The starting design was a nanobody directed against a sulfurtransferase from Chitinophagaceae.

Target sequence: MISLIKQLFGSKTDLEMILKNGAVILDVRTKNEYDAGHIQHSRHVPLDIIRQQLNQLKKLNKPIITVCRSGSRSAIAKSLLQNAGIEAYNGGSWITFKNKYGIK

Starting nanobody: QVQLQESGGGLVQPGGSLRLSCAASGSLGNILYIGWYRQDPGKGRELVALILGKDFLLYAGSVKGRFTISRDNAKNTVYLEMSSLKPEDTAVYYCNANILRGGDDDIDFWGQGTQVTVSS

Computed backbone of the complex, before any changes:
């Protein structure tokens, strides 16, 4: 029972704990999308330029949670970061993520 | 307004090779990425390989060293050269392109898929 419950909700709980432990939220949408609305204090690096920012992102020495509009760009961003040796997680849609974890 | 047409799927023996093609047509604009996903029955689509921007190649770990993605910009065609094929590579392969339009939106386009079957 406890193990199955942890499996069913572990992904959500894992991101909540990662957030509370100081993860950086990385918004990989376009500048226009970000300017029109975003998670407060999120870092903005559009997907098309993220490779030029890998060293700067690595220097944060923090887990990174990627977000975008629908989850596709953030999944690619997560893979790029992980391939560069950065601890990264796909947060999916920024609106859904914001609402799910009660952040501003 | 963007159409993606896959070809090249089929039945092949383990260890064999196939070349998938994806011809893109329509209003192509600024392509953010283009490449291939695959899907087993009852599972979600998983990334296989894609080209991000002009020339950055990203591969799933399970196909690295066996598959090669390339693009012919003159023909607006993306290829997936698959070698050393395994039964686990059996799936429907989908071409996918993401196009940035008008600042606020990106648009995902998908082909209809092509079946690859690897069996004895």

Residues are numbered sequentially along each chain, not by an antibody convention. All structures and binding changes were computational predictions, untested at the bench.

Leu32 and Tyr33 in CDR1 rested on the target's Leu47, also reaching Asp48 and Ile76, respectively. In CDR2, Leu50, Phe56 and Leu58 together covered target Arg51, Ile76, Ser79 and Leu80. In CDR3, Asp104 lay against target Asn32, while Asp106 formed salt bridges with Arg69 and Arg73, close to the like-charged Glu33. Each mutant was compared with its parent, the best design up to that point.

## Mutant 1

Tyr33Asn + Phe56Glu was predicted to be harmful. The two rings had covered target Leu47, Ile76, Arg51 and Leu80, and without them no reliable pose emerged. Polar replacements probably suited this largely hydrophobic surface poorly.

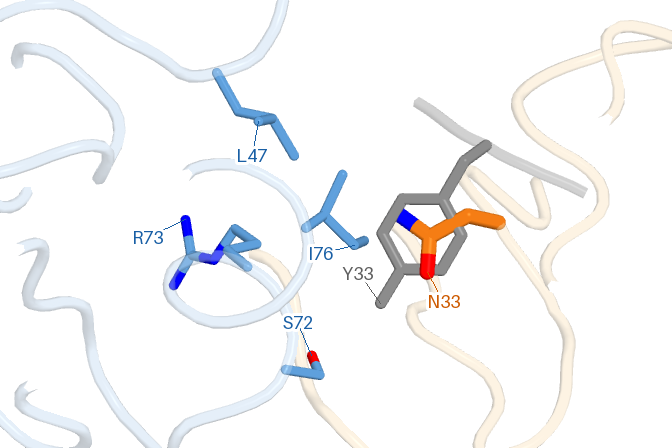
Tyr33Asn near target Leu47, Ser72, Arg73 and Ile76, with the old side chain gray, the new one orange and target residues blue. Each close-up shows one of several predicted models, with close polar atoms joined by dashes; the text goes by what most predictions agree on, which may be fewer bonds.

## Mutant 2

Asp104Ser + Asp108Tyr appeared harmless, leaving predicted affinity about the same. Within CDR3, position 104 lost its contact with target Asn32, while Tyr108 settled against Ser72, which the aspartate had only grazed. Neither aspartate seemed essential, but the parent was retained.

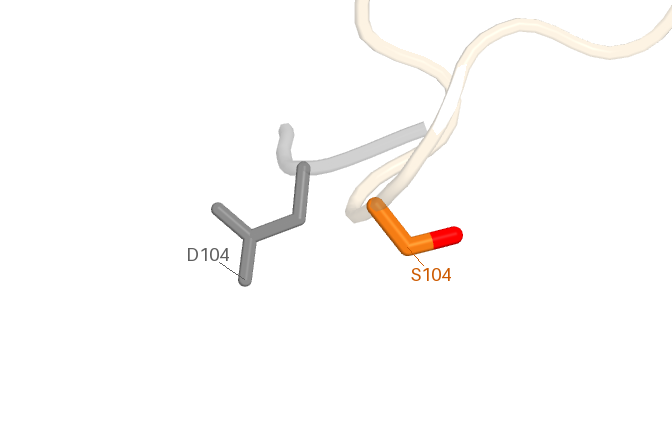
Asp104Ser, with the old binder laid onto the new pose and no target residue close enough to draw.

## Mutant 3

With Leu32Val + Asp108Ser, the modelled interaction got weaker, and the binder could not be placed with confidence. Valine may have reached target Leu47 and Asp48 less well than leucine, although the change at 108, beside target Ser72, could also have contributed.

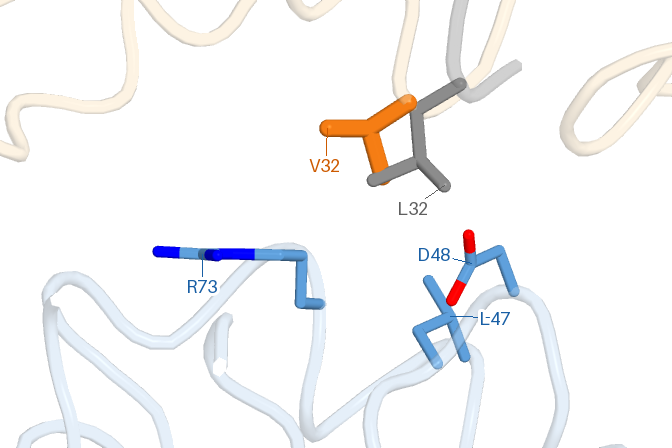
Leu32Val near target Leu47, Asp48 and Arg73.

## Mutant 4

Predicted affinity was lower for Gly29Ser + Gly103Ser + Asp104Gly + Asp105Tyr. Gly29 in CDR1 had made no lasting contact, while the CDR3 residues had met target Asn32 and brushed Arg69. Exchanging glycines can alter loop shape, but no dependable pose was available to reveal a cause.

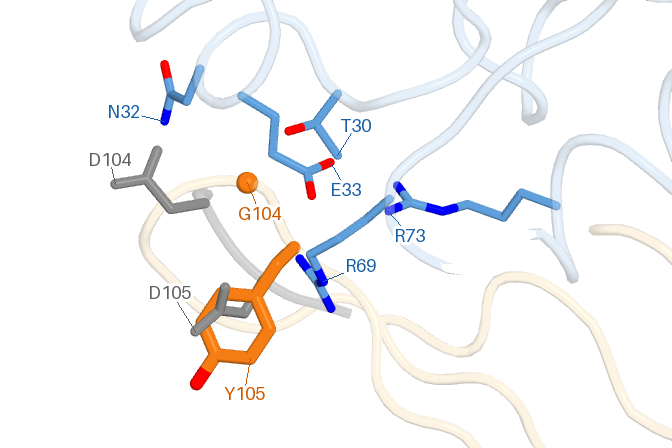
Asp105Tyr and Asp104Gly laid onto the parent's pose, near target Thr30, Asn32, Glu33, Arg69 and Arg73.

## Mutant 5

The modelled interface improved with Leu32His + Leu100Thr + Asp105Tyr + Asp108Leu, which became the parent. Where Asp105 had skimmed target Arg69, Tyr105 hydrogen-bonded to Asn32 and lay against Asn32 and Glu33. His32 exchanged target Leu47 and Asp48 for Arg73, while positions 100 and 108 remained marginal. As the pose shifted, Asp106 gained hydrogen bonds to target Ser70 but lost its Arg73 salt bridge and its proximity to Glu33. Reduced negative charge near Glu33 may have helped, though no mutation was isolated.

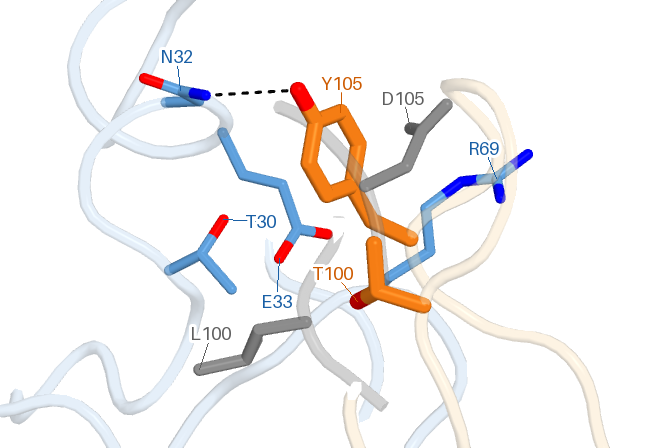
Asp105Tyr and Leu100Thr near target Thr30, Asn32, Glu33 and Arg69.

## Mutant 6

Tyr33Met + Leu50Val + Leu52Tyr + Asn98Gln lowered predicted affinity sharply and left the pose uncertain. The first three positions had all contacted target Ile76, with Leu52 also reaching Leu47, and Asn98 in CDR3 had grazed Ser72 and Arg73. Reshaping three neighbours at once plausibly spoiled the fit around Ile76.

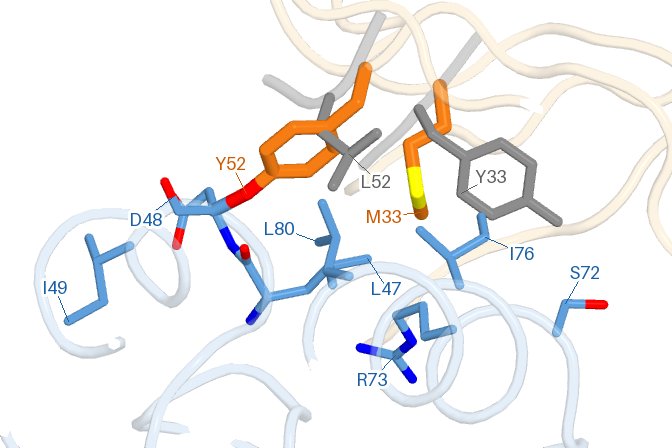
Leu52Tyr and Tyr33Met near target Leu47, Asp48, Ser72, Arg73, Ile76 and Leu80.

## Mutant 7

Lys54Asp + Thr100Ile was predicted to be very harmful, and gave no trustworthy pose. Lys54 in CDR2 had lacked a stable partner, and Thr100 had only brushed target Thr30, so the contacts did not explain the loss.

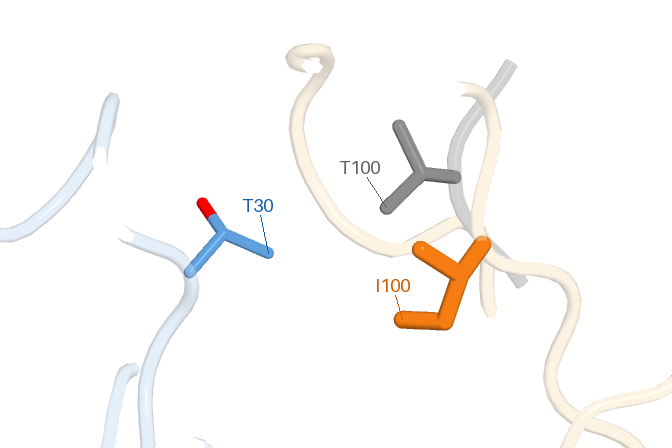
Thr100Ile beside target Thr30.

## Mutant 8

Leu50Val + Phe56Tyr + Gly103Ser + Asp104Gly strengthened the modelled interaction and was carried forward. Val50 and Tyr56 preserved the contacts with target Ile76, Arg51 and Leu80. Positions 103 and 104, previously almost unengaged, made backbone hydrogen bonds to target Asn32 and Thr30, perhaps helped by glycine's flexibility. The pose shifted, letting Tyr33 and framework Tyr37 hydrogen-bond to target Ser72, while His32 left Arg73. Both CDR3 mutations had appeared in mutant 4, and Leu50Val in mutant 6, so their effect seemed to depend on the accompanying residues.

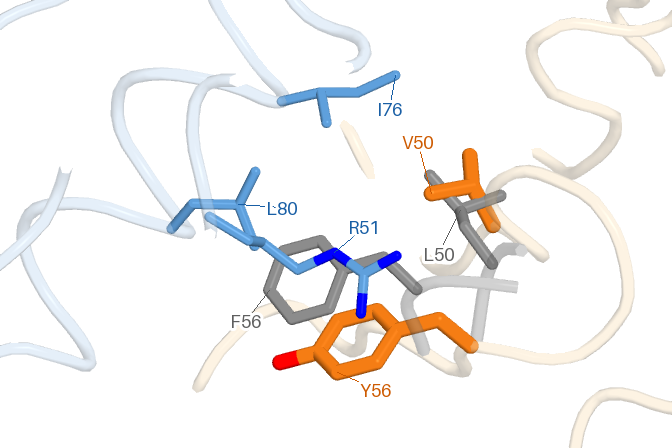
Phe56Tyr and Leu50Val near target Arg51, Ile76 and Leu80.

## Mutant 9

His32Leu + Gly53Tyr was predicted to be helpful and became the new parent. Neither position had been in steady contact. The restored Leu32 now lay against target Leu47, Asp48 and Arg73, while Tyr53 in CDR2 rested on Asp48 and hydrogen-bonded to the backbone of Leu47 and Asp48. Asp106 also gained a salt bridge with target Arg69. Tyrosine probably suited this loop by offering both a broad ring and a hydroxyl group, though the credit could not be divided.

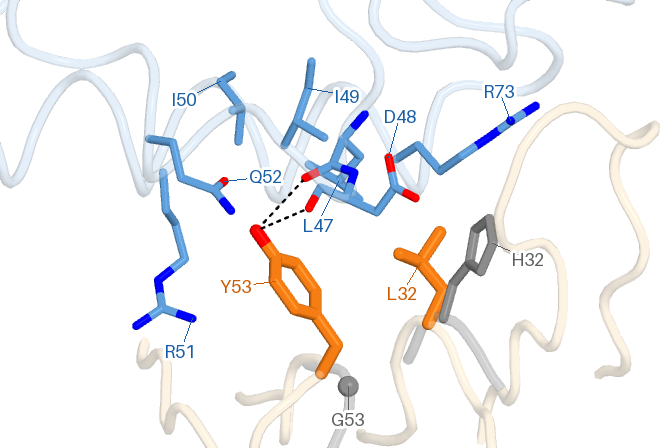
His32Leu and Gly53Tyr near target Leu47, Asp48, Ile49, Arg51 and Arg73.

## Mutant 10

The modelled interface deteriorated with Leu58Ser + Tyr59Asn + Gly102Leu + Gly104Arg. Ser58 lost the leucine's contacts with target Ile76, Ser79 and Leu80, and Arg104 gave up the backbone bond to Thr30, merely grazing Glu33. Positions 59 and 102 lost faint contacts, and the shifted pose separated Tyr37 from target Ser72. The loss of hydrophobic cover at 58 was one likely cause.

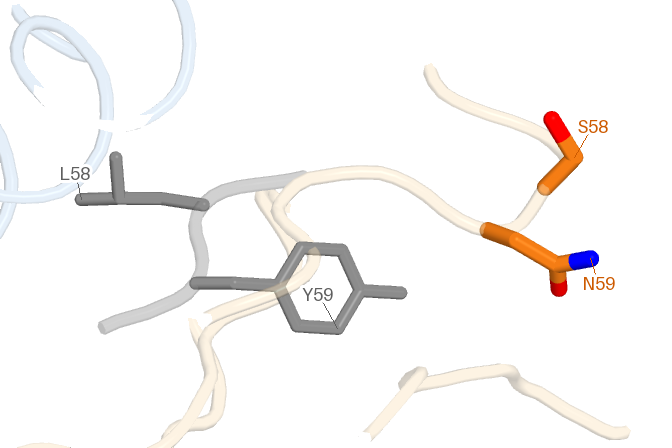
Leu58Ser and Tyr59Asn, with the old binder laid onto the new pose and no target residue close enough to draw.

## Mutant 11

For Asn30Gly + Tyr53Lys + Lys54Glu + Leu108Asp, predicted affinity fell. The binder adopted a different pose, with position 53 moving from target Leu47 and Asp48 to Ser72. Glu54 gained salt bridges with Arg69 and Arg73 and a hydrogen bond to Ser70, while positions 30 and 108 had no steady partners. The new charge pairs apparently did not compensate for the original fit.

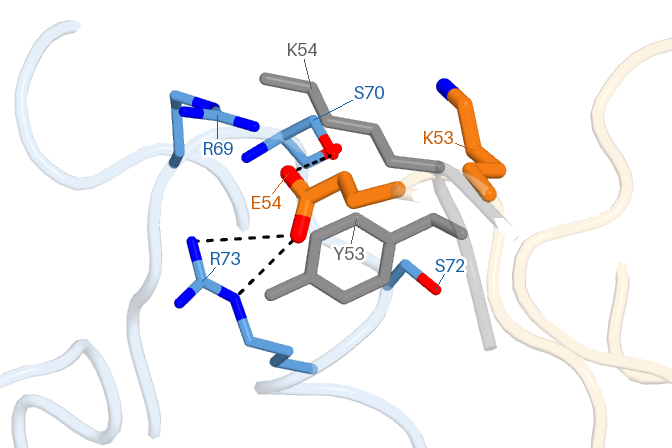
Tyr53Lys and Lys54Glu near target Arg69, Ser70, Ser72 and Arg73, with the old binder laid onto the new pose.

## Mutant 12

Tyr53Trp + Tyr56Thr + Tyr59His + Gly104Arg made the modelled interaction much weaker. Trp53 kept none of the tyrosine's contacts with target Leu47 and Asp48, suggesting that aromatic bulk alone was insufficient. The smaller Thr56 retained target Arg51 but lost Leu80, and Arg104 again lost Thr30. His59 gained a backbone hydrogen bond to target Asn83.

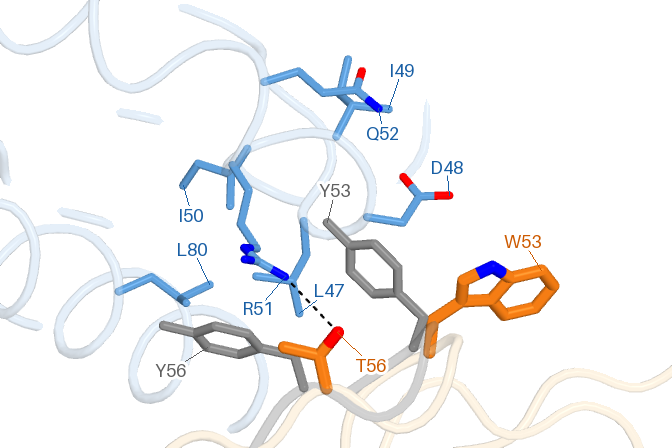
Tyr53Trp and Tyr56Thr near target Leu47, Asp48, Arg51 and Leu80.

## Mutant 13

A large drop in predicted affinity followed Ile31Leu + Leu108Asp. Position 31 in CDR1 made no steady contact before or after. Leu108 had lightly touched target Arg69, Ser70 and Ser72, whereas Asp108 grazed Lys78 in a different pose. Such slight contacts did not account for the change.

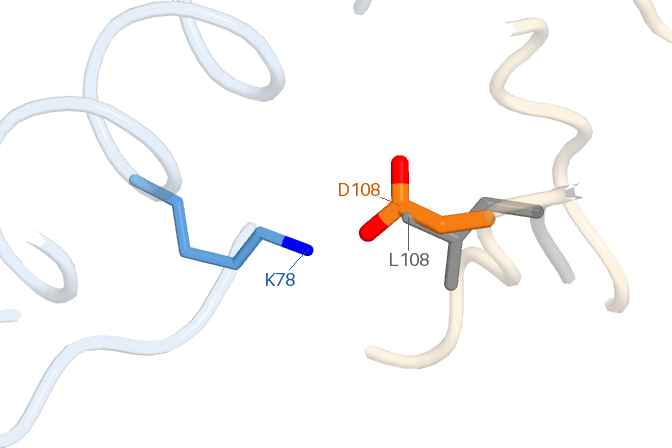
Leu108Asp near target Lys78, with the old binder laid onto the new pose.

## Mutant 14

With Tyr53Gln + Gly102Gln + Tyr105Phe + Leu108Asn, the modelled interface deteriorated markedly. The binder docked differently: position 53 left target Leu47 and Asp48 for Ser70 and Ser72, and position 105 left Asn32 and Glu33 for Ser11. Positions 102 and 108 lost their light contacts. The two tyrosines may have helped to orient the parent.

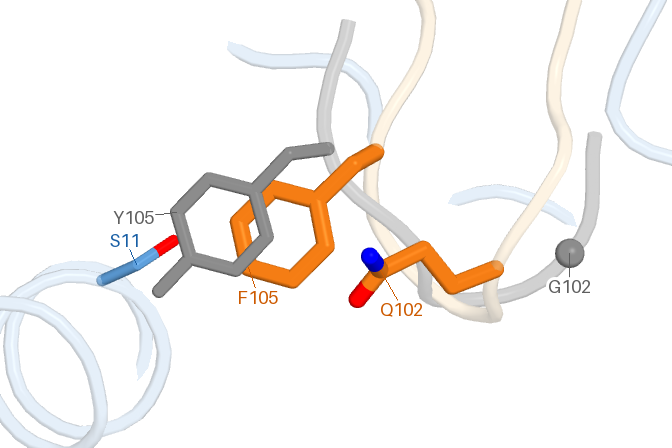
Tyr105Phe and Gly102Gln with target Ser11, the old binder laid onto the new pose.

## Mutant 15

Tyr33Ile + Tyr59Thr + Asn98Tyr + Tyr105Leu was predicted to be severely harmful, and no credible pose was found. Isoleucine could not reproduce Tyr33's hydrogen bond to target Ser72, and leucine lacked the ring that had covered Asn32 and Glu33. Either loss may have mattered, as may the changes at 59 and 98, which had only skimmed target Ser79 and Arg73.

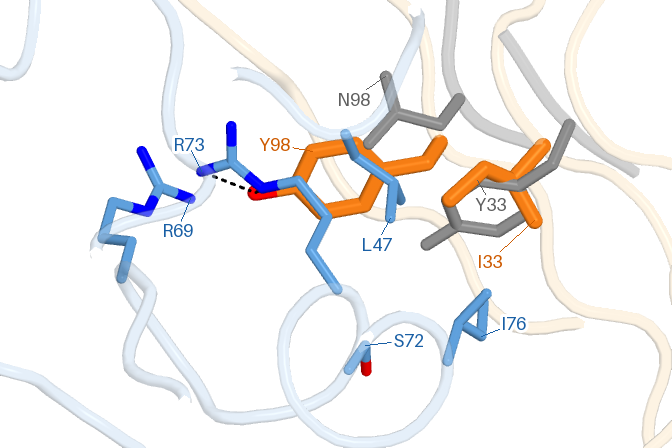
Tyr33Ile and Asn98Tyr near target Leu47, Arg69, Ser72, Arg73 and Ile76.

## Mutant 16

Predicted affinity was far lower with Thr100Ile + Leu108Asp, and the pose was unresolved. Thr100 had grazed target Thr30 and Arg73, and Leu108 had grazed Arg69, Ser70 and Ser72. Both mutations had accompanied earlier losses, hinting at an effect on CDR3 shape that the contacts did not show.

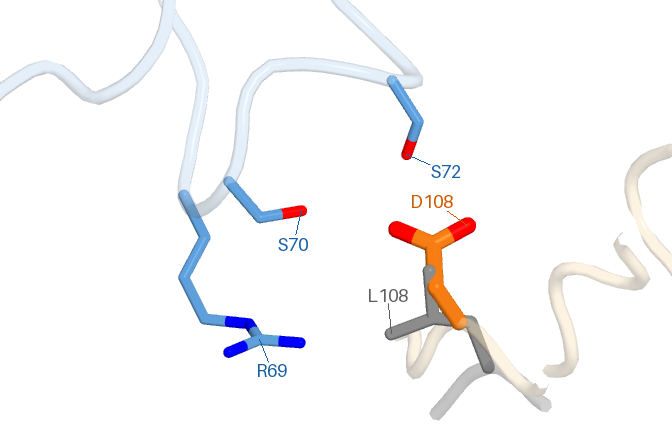
Leu108Asp laid onto the parent's pose, near target Arg69, Ser70 and Ser72.

## The resulting design

Mutant 9 was the best design overall, with a confidently modelled interface and much higher predicted affinity than the start. It carried Leu50Val + Gly53Tyr + Phe56Tyr + Leu100Thr + Gly103Ser + Asp104Gly + Asp105Tyr + Asp108Leu.

Final nanobody: QVQLQESGGGLVQPGGSLRLSCAASGSLGNILYIGWYRQDPGKGRELVAVILYKDYLLYAGSVKGRFTISRDNAKNTVYLEMSSLKPEDTAVYYCNANITRGSGYDILFWGQGTQVTVSS

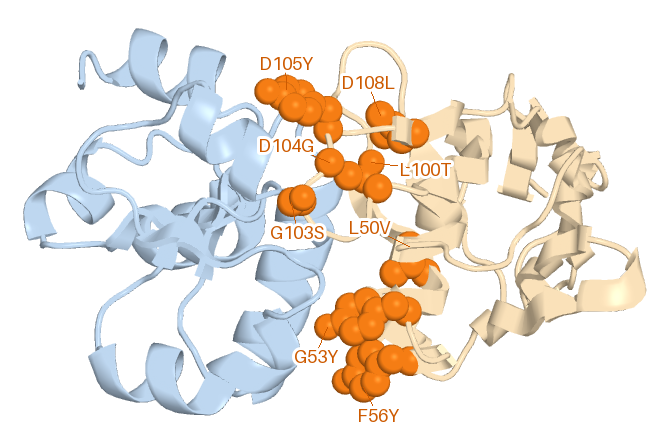
The final complex, with the target pale blue, the binder pale orange and side chains that differ from the start as orange spheres.

The predictions favored hydrophobic cover of the target helix bearing Ala75, Ile76 and Leu80, supplied by binder Tyr33, framework Leu47, Val50, Leu52, Tyr56 and Leu58. Around this patch they favored tyrosines that both packed and hydrogen-bonded, with Tyr33 and Tyr37 at target Ser72 and Tyr53 at the Leu47–Asp48 loop, which binder Leu32 also covered. In CDR3, they favored small residues at 103 and 104 for backbone bonds to target Thr30 and Asn32, tyrosine at 105 against Asn32 and Glu33, and Asp106 paired with Arg69 and Arg73.

Although no mutation was tested alone, the predictions argued against replacing Tyr33 or Tyr53, small polar residues at 56 or 58, arginine at 104, isoleucine at 100 and a return to aspartate at 108.